# Antibody Fv replacements against a DUF4286 family protein

The target is a DUF4286 family protein from Flavobacteriales.

Target sequence: MILYNVTINIDDEVHDEWLSWMKEVHIPDVMNTGYFVENKICKILAESEGGVSYSIQYLCKSMDELENYQKEHAPRLQKEHTDKYAGRFAAFRTLLEVVHKQDK

Starting Fv, numbered sequentially along each chain: VH: QVQLVQSGAEVKKPGASVKVSCKASGYTFTSYYIHWVRQAPGQGLEWMGYINPNNGDTNYHQNFKDRVTMTRDTSISTAYMELSRLRSDDTAVYYCARSRFFFIIITTLDPWGQGTTVTVSS VL: DIVMSQSPSSLSASVGDRVTITCKSSQSSNRYIQVENSLAWYQQKPGKSPKLLIYWDAKRASGVPDRFSGSGSGTDFTLTISSLQPEDFATYYCQQAGLEVTFGQGTKLEIK

Predicted complex (target, then binder):
Amino acid sequence: MILYNVTINIDDEVHDEWLSWMKEVHIPDVMNTGYFVENKICKILAESEGGVSYSIQYLCKSMDELENYQKEHAPRLQKEHTDKYAGRFAAFRTLLEVVHKQDK
Amino acid sequence: QVQLVQSGAEVKKPGASVKVSCKASGYTFTSYYIHWVRQAPGQGLEWMGYINPNNGDTNYHQNFKDRVTMTRDTSISTAYMELSRLRSDDTAVYYCARSRFFFIIITTLDPWGQGTTVTVSS
Amino acid sequence: DIVMSQSPSSLSASVGDRVTITCKSSQSSNRYIQVENSLAWYQQKPGKSPKLLIYWDAKRASGVPDRFSGSGSGTDFTLTISSLQPEDFATYYCQQAGLEVTFGQGTKLEIK
């Protein structure tokens, strides 16, 4: 399985609005593509000067499916976020392979 | 007021070493990375590396990796950059600067120290 | 490594002029790590240390006059000074974050 992770710093001034919009609109739009089986959004507890940081995780079954998402949907969905929040955030995206998971 | 104050100008001969200090005030020293950037006369900015003041971990640019050492003393909120085996082309102004964000990949430098002129001449 | 190219290398302008400086980044070769909206602009006056102007591509740092604006996306970025003041004659650097910090070569803005 592949974990598509987005780490974001979001401006304090828009944080509450952004978090509500992420949970109610943007994350559902990403999940509705059908390419991801799970999402988790986590606040990063280490603080910086200016902004609030989050890890937004989307779990995908394979690299092939992730590549199809990136071709078919990612430009539109990234534009949706940037059109609303340009100049209010920085982000980086990492692709991770799940090598172990253990539930209790 | 967040401030970085650097040690004074140095004149060195080729083959010597120089150690520049950078004293931080107005913020929690261990919470933000310190970067070192140099500028040769009439040239642009050249990134040398950073130190994590909390644990002392460093990352050096490949061009300096075998000659630079970055350290800190948390008891006096001071970072250090030492450059060894100096050459004439190491003549530059050396700046320290604080990373604004915790994440290394999202790095913006604010504030900068006033700079330390190092002149290497025979 | 990301390469940052600034244009022009220098320009002359008069007080009151509108000035545009561009910065172009090379793409990262690492497809597993992609950075977004981390472009910064710095101003450096002769004999002084650099000063942060713009971060997050377009956010003005505290105390920066509103005549300074940043714009752009992807690999192409612009710093605009809407009405040049005498104190704005300086060298300007763009900076992209990544695994290492990378600066553009600088743009020197001179009085005409």
């Amino acid at each position: 399985m592949i974990l598509y992770n987005v780490t974001i710093n979001i401006d304090d001034e828009v944080h509450d609005e952004w978090l509500s919009w992420m949970k109610e609109v943007h994350i559902p739009d990403v999940m509705n593509t059908g390419y991801f089986v799970e999402n988790k959004i986590c606040k990063i507890l280490a603080e910086s000067e200016g902004g609030v940081s989050y890890s937004i995780q989307y779990l995908c079954k394979s690299m092939d499916e992730l590549e199809n998402y990136q071709k078919e949907h990612a430009p539109r969905l990234q534009k949706e976020h940037t059109d609303k929040y340009a100049g209010r955030f920085a982000a980086f995206r990492t692709l991770l392979e799940v090598v172990h998971k253990q539930d209790k | 007021q967040v401030q970085l104050v650097q040690s004074g100008a140095e004149v060195k001969k080729p083959g010597a070493s120089v150690k520049v200090s950078c004293k931080a005030s107005g913020y929690t020293f261990t919470s933000y990375y310190i970067h070192w950037v140099r500028q040769a006369p009439g040239q642009g900015l050249e990134w040398m590396g950073y130190i994590n003041p909390n644990n002392g971990d460093t990352n050096y640019h490949q061009n300096f990796k075998d000659r630079v050492t970055m350290t800190r003393d948390t008891s006096i909120s001071t970072a250090y950059m030492e450059l060894s085996r100096l050459r004439s082309d190491d003549t530059a102004v050396y700046y320290c600067a604080r990373s604004r964000f915790f994440f290394i990949i999202i790095t913006t430098l604010d504030p900068w120290g006033q700079g330390t002129t190092v002149t290497v001449s025979s | 490594d990301i390469v940052m190219s600034q244009s022009p290398s220098s320009l002359s302008a008069s007080v009151g002029d509108r000035v545009t400086i561009t910065c172009k980044s090379s793409q990262s070769s690492n497809r597993y790590i992609q950075v977004e909206n981390s472009l910064a602009w710095y101003q450096q006056k002769p004999g002084k240390s650099p000063k942060l102007l713009i971060y997050w591509d377009a956010k003005r740092a505290s105390g920066v006059p509103d005549r300074f604006s940043g714009s752009g996306s992807g690999t192409d970025f612009t710093l605009t000074i809407s009405s040049l003041q005498p104190e704005d004659f300086a060298t300007y650097y763009c900076q992209q974050a990544g695994l290492e910090v990378t600066f553009g070569q600088g743009t020197k803005l001179e009085i005409k």

All structures and effects here come from computational predictions assessed at the interface, not from measurements.

## 1. Heavy F103T, light A58Y

In the starting template, heavy F103 rests against target T7, I44 and F92, while light A58 grazes target G87. Computationally, the mutant carrying F103T and A58Y binds less favorably than the template.

Light Y58 meets target A86 and hydrogen-bonds to the G87 backbone, but heavy T103 has no lasting contact. Losing a hydrophobic side chain probably outweighs the gain.

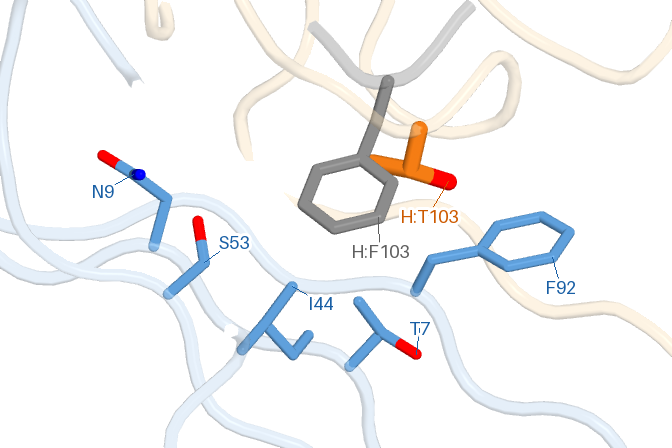
Heavy F103T near target T7, I44 and F92, with the old side chain gray, the new one orange and target residues blue. Each close-up shows one of several predicted models, with close polar atoms joined by dashes; some don't hold up in repeat predictions, and the text doesn't count them.

## 2. Heavy F101L

Heavy F101 lies against target S48. Under F101L, the interface is predicted to become neither stronger nor weaker, so the template stays.

Leucine contacts target N9 instead, and light W56 gains a hydrogen bond to that residue. An aromatic ring seems dispensable here.

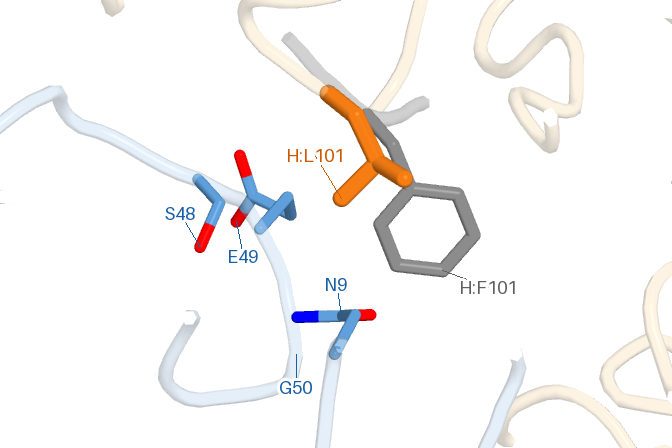
Heavy F101L near target N9 and S48.

## 3. Light W56Y

Light W56 spans target N9, D11, R88, F89 and A90. The computed result for W56Y is weaker binding.

Tyrosine hydrogen-bonds to target N9 and keeps F89 and A90, but no longer covers D11 or R88. Heavy R100 also loses its backbone bond to target E49. The broader indole probably fits this patch better.

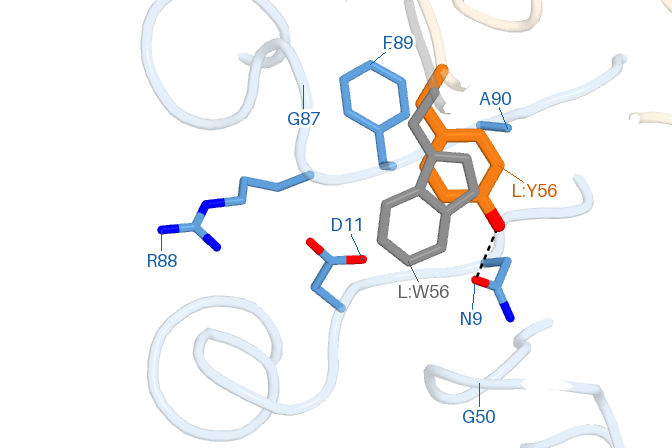
Light W56Y near target N9, D11, R88, F89 and A90.

## 4. Heavy F103I

Heavy F103, which touches target T7, I44 and F92, becomes isoleucine. In the model, this mutant binds comparably to the template and is not adopted.

Isoleucine retains target T7 and F92. Since the similarly branched but polar threonine holds neither, hydrophobic character appears to matter more than the ring.

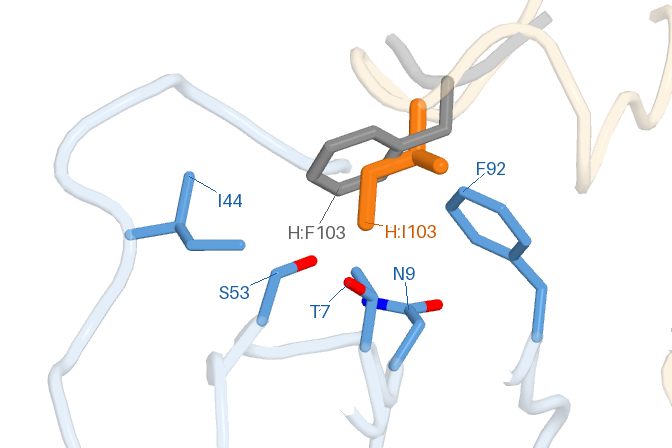
Heavy F103I near target T7, I44 and F92.

## 5. Heavy Y33N, R100K and I106F

Heavy Y33 has no persistent target contact, heavy R100 pairs backbones with target E49, and heavy I106 sits on target A90, A91 and F92. Under Y33N, R100K and I106F, the interface is expected to strengthen. This mutant becomes the template.

Heavy K100 adds a salt bridge to target E49, and heavy F106 also reaches target T7 and N9. Light I33 and V35 now meet target F92, while heavy N33 remains unengaged. Charge pairing and wider strand coverage may help, but no single replacement can be credited.

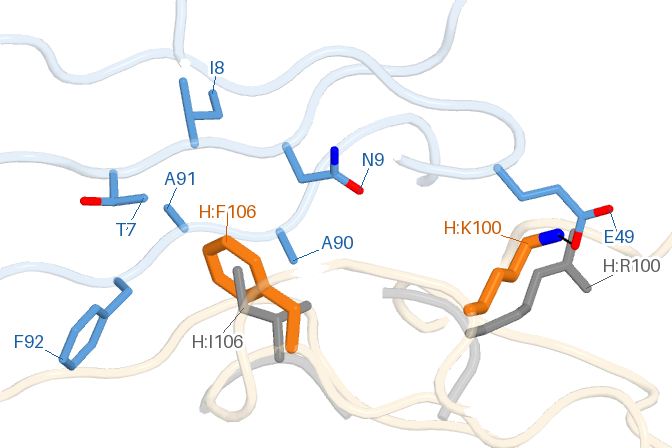
Heavy I106F and R100K near target T7, N9, E49 and F92.

## 6. Heavy F103K, light A58H

Heavy F103 now contacts target I44 and S53, and light A58 skims target G87. Computed for F103K with A58H: far weaker binding.

The prediction yields no reliable arrangement of the complex, so the new contacts are unknown. Placing a charge beside a largely nonpolar patch is a plausible cause, although the histidine may contribute.

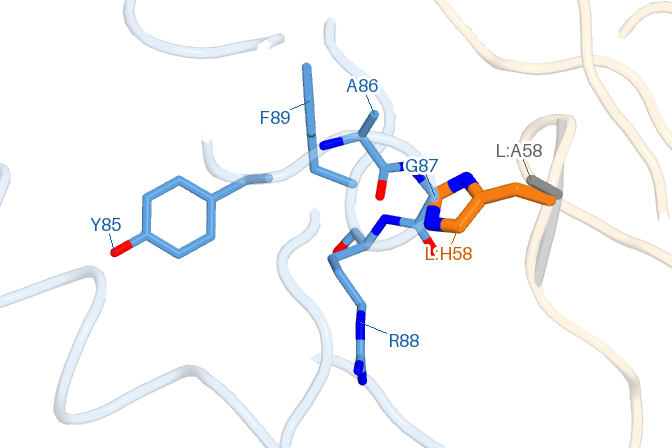
Light A58H, overlaid on the template's pose, near target A86, G87 and R88.

## 7. Heavy I105P, light R31I

Heavy I105 leans on target F92, and light R31 forms a salt bridge with target E67. Computationally, the mutant carrying I105P and R31I binds more favorably, and it becomes the template.

Proline keeps target F92, which heavy F103 also regains. Light I31 has no stable contact, and light Y32 loses its backbone bond to target L95. These contacts do not readily explain the improvement.

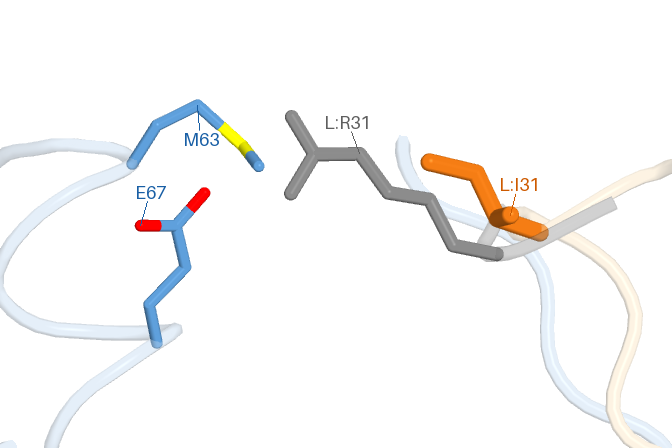
Light R31I near target M63 and E67.

## 8. Heavy Y32H, light V35M

Heavy Y32 rests on target S48, and light V35 on target F92. Under Y32H and V35M, the modelled interface becomes weaker.

Methionine keeps target F92, but histidine only brushes target E49, and heavy F101 loses target S48. Poorer packing along this target loop may be responsible, despite new backbone hydrogen bonds.

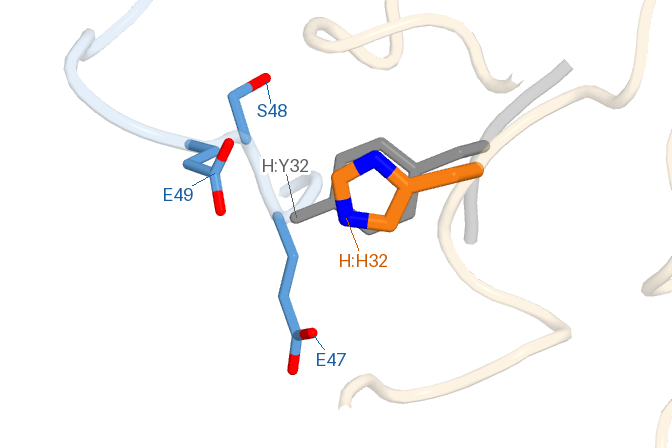
Heavy Y32H near target E47, S48 and E49.

## 9. Heavy Y32R and F101Y, light N37D

Heavy Y32 touches target S48, heavy F101 touches target N9 and S48, and light N37 touches target F89. For Y32R, F101Y and N37D together, the computation gives much weaker binding.

The Fv cannot be placed with confidence. Two new charges and a hydroxyl at packing positions could be costly to bury, but their effects cannot be separated.

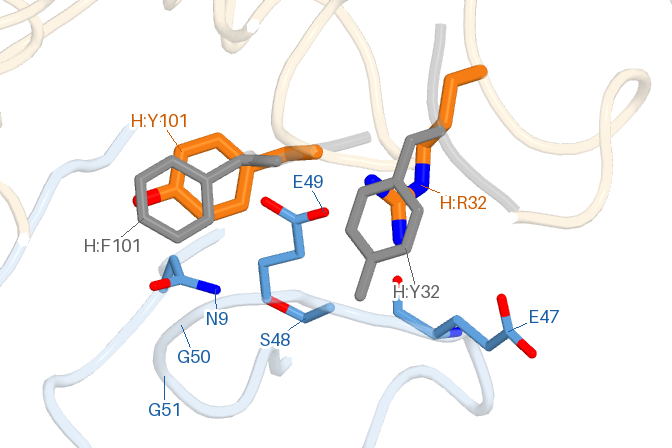
Heavy F101Y and Y32R near target N9, E47, S48 and E49.

## 10. Light N37G

Light N37 lies against target F89. The mutant carrying N37G is predicted to bind more favorably than the template and takes its place.

Glycine makes only glancing contact with target F89 and A90. However, light Y32 recovers its backbone bond to target L95, light I33 returns to target F92, and heavy Y32 gains target E47. Removing the side chain probably lets CDR-L1 settle along the target strand.

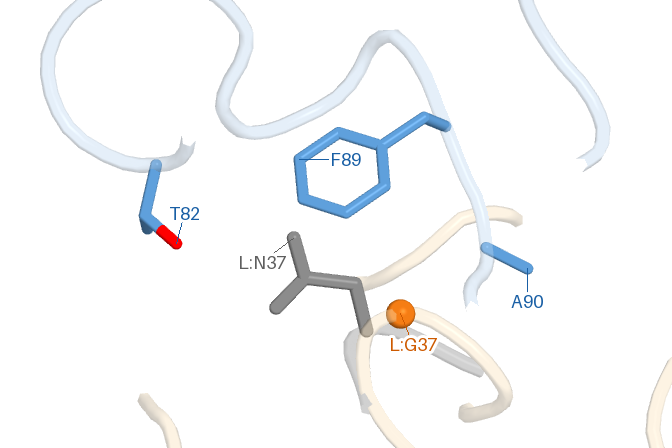
Light N37G near target T82, F89 and A90.

## 11. Heavy F106P, light G37N

Heavy F106 covers target T7 to N9 and A90 to F92, while light G37 grazes target F89 and A90. Under F106P and G37N, the interface is predicted to become far weaker.

Proline keeps only target A90, asparagine returns to target F89, and heavy S31 and Y32 lose target E47. Proline may distort CDR-H3, compounding the loss of the favorable glycine.

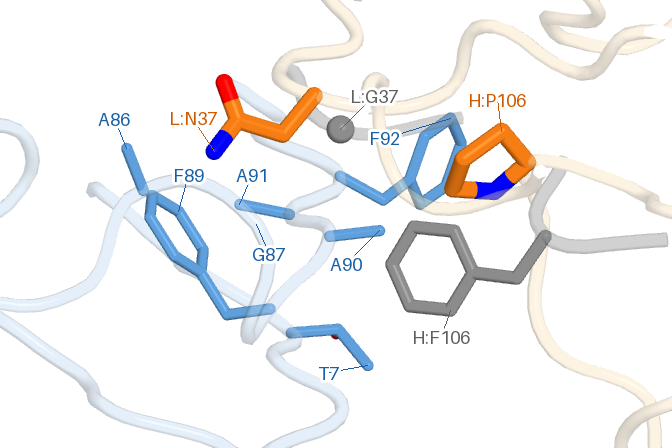
Heavy F106P and light G37N near target T7, F89, A90 and F92.

## 12. Heavy S31N and F101L

Heavy S31 touches and hydrogen-bonds to target E47, and heavy F101 contacts target N9 and S48. Computed for S31N with F101L: weaker binding.

Leucine keeps both partners, whereas asparagine keeps only the hydrogen bond. Heavy K100 loses a hydrogen bond to the target E49 backbone. F101L alone is neutral in an earlier template, so the bulkier asparagine is the likelier cause.

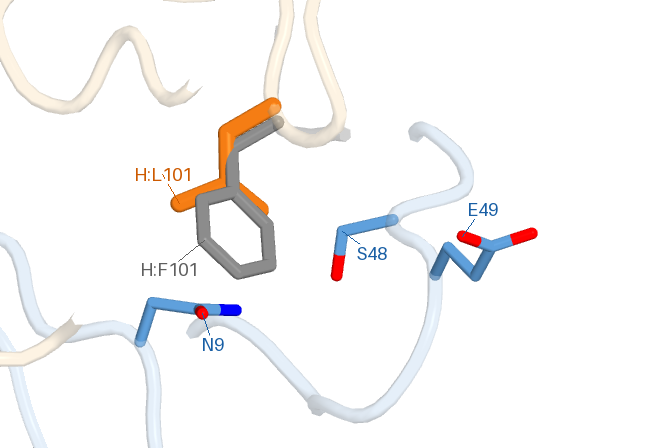
Heavy F101L near target N9, S48 and E49.

## 13. Heavy F106P

Heavy F106, bridging the target strands at T7 to N9 and A90 to F92, becomes proline on its own. Computationally, this mutant binds less favorably than the template.

Proline touches only target A90 and F92, and heavy S31 loses target E47. Its constrained backbone and missing amide hydrogen may suit this loop position poorly. The drop is smaller than in mutant 11, consistent with a separate benefit from light G37.

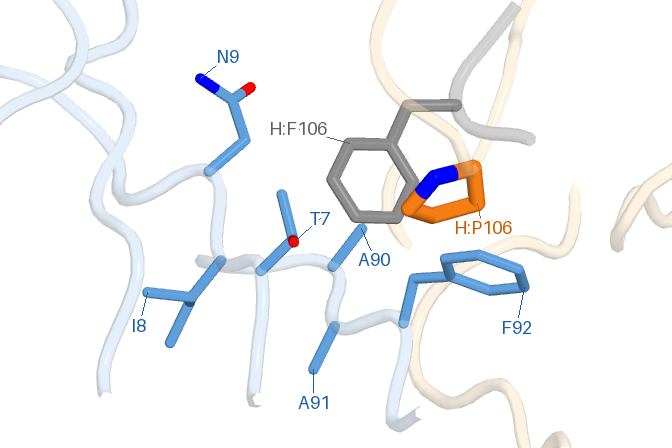
Heavy F106P near target T7, N9, A90 and F92.

## 14. Heavy K100R and F106I

Heavy K100 holds target E49 through hydrogen bonds and a salt bridge, and heavy F106 covers both target strands. Under K100R and F106I, the modelled interface is neither stronger nor weaker, and the template stays.

Arginine keeps the salt bridge, while isoleucine scarcely reaches target A90. New contacts from heavy F101, F102 and F103 may compensate. Lost packing alone therefore seems insufficient to explain proline's cost at heavy 106.

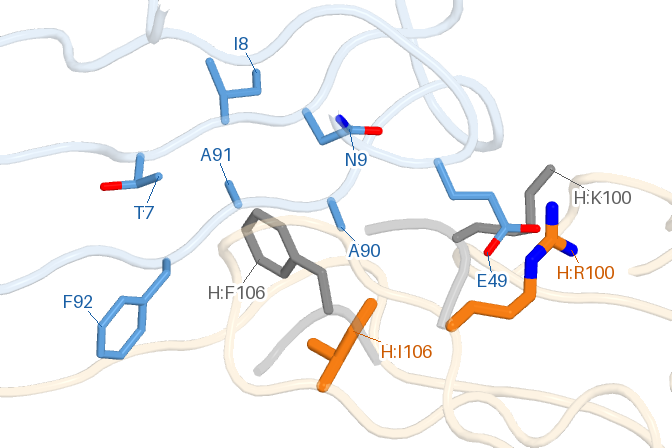
Heavy F106I and K100R near target N9, E49, A90 and F92.

## 15. Heavy K100E and F106P

Heavy K100, paired with target E49, becomes glutamate, and heavy F106, lying across both target strands, becomes proline. The computed result is weaker binding.

Glutamate hydrogen-bonds to target S48 and the E49 backbone, but the salt bridge is gone. Proline touches only target A90. An acid probably suits this acidic loop poorly, although proline alone could account for the outcome.

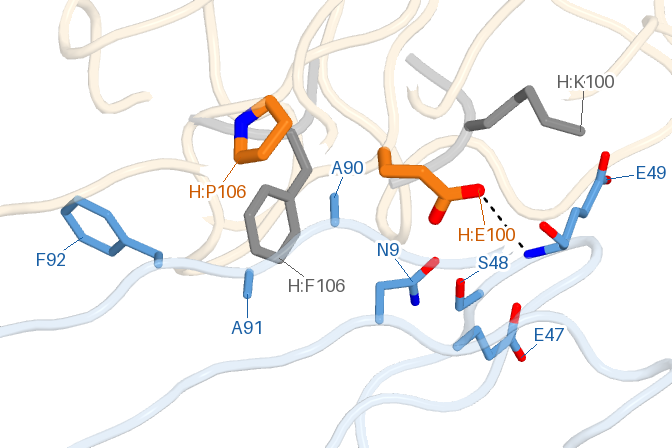
Heavy F106P and K100E near target S48, E49 and A90.

## 16. Heavy P105I

Heavy P105 sits against target F92. The mutant carrying P105I is predicted to bind comparably to the template, which is retained.

Isoleucine makes the same contact, while heavy F103 trades target F92 for I44. This tolerance suggests that light R31I contributes more to the gain in mutant 7, though it is never tested alone.

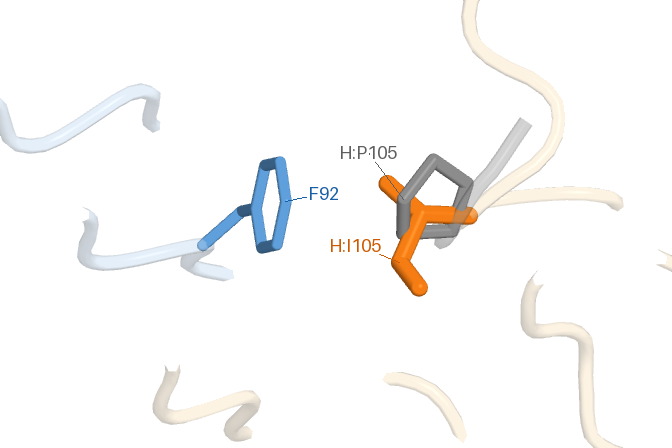
Heavy P105I near target F92.

## Final design and target preferences

The best design is mutant 10, carrying heavy Y33N, R100K, I105P and I106F with light R31I and N37G. Its predicted binding is far better than that of the starting Fv, and its interface is modelled with confidence.

Final sequence: VH: QVQLVQSGAEVKKPGASVKVSCKASGYTFTSYNIHWVRQAPGQGLEWMGYINPNNGDTNYHQNFKDRVTMTRDTSISTAYMELSRLRSDDTAVYYCARSKFFFIPFTTLDPWGQGTTVTVSS VL: DIVMSQSPSSLSASVGDRVTITCKSSQSSNIYIQVEGSLAWYQQKPGKSPKLLIYWDAKRASGVPDRFSGSGSGTDFTLTISSLQPEDFATYYCQQAGLEVTFGQGTKLEIK

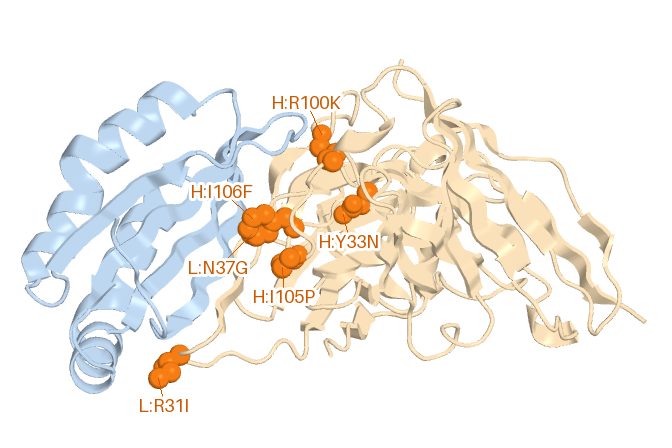
The final complex, with the target pale blue, the binder pale orange and side chains that differ from the start as orange spheres.

The predictions favor hydrophobic CDR-H3 side chains over the target strands around T7, N9 and F92. Phenylalanine or isoleucine serves at heavy 103, proline or isoleucine at heavy 105, and phenylalanine or probably leucine at heavy 101. Heavy 106 suits phenylalanine, or isoleucine alongside heavy R100.

At the acidic target loop from E47 to E49, they favor lysine or arginine at heavy 100, with heavy S31 and Y32 retained. On the light chain, they favor the broad W56 ring, glycine at 37 and probably isoleucine at 31. Light Y32, Q34 and E36 pair backbones with target L95, R93 and A91. Salt bridges join heavy R98 to target E49, light E36 to target R93, and light K59 to target D11 and E13, although no mutant tests these binder positions.

The predictions most clearly disfavor proline at heavy 106 and tyrosine at light 56. Polar or charged residues at heavy 103, acids at heavy 100 or light 37, asparagine at heavy 31, and histidine or arginine at heavy 32 also look best avoided, though that evidence comes only from combined replacements.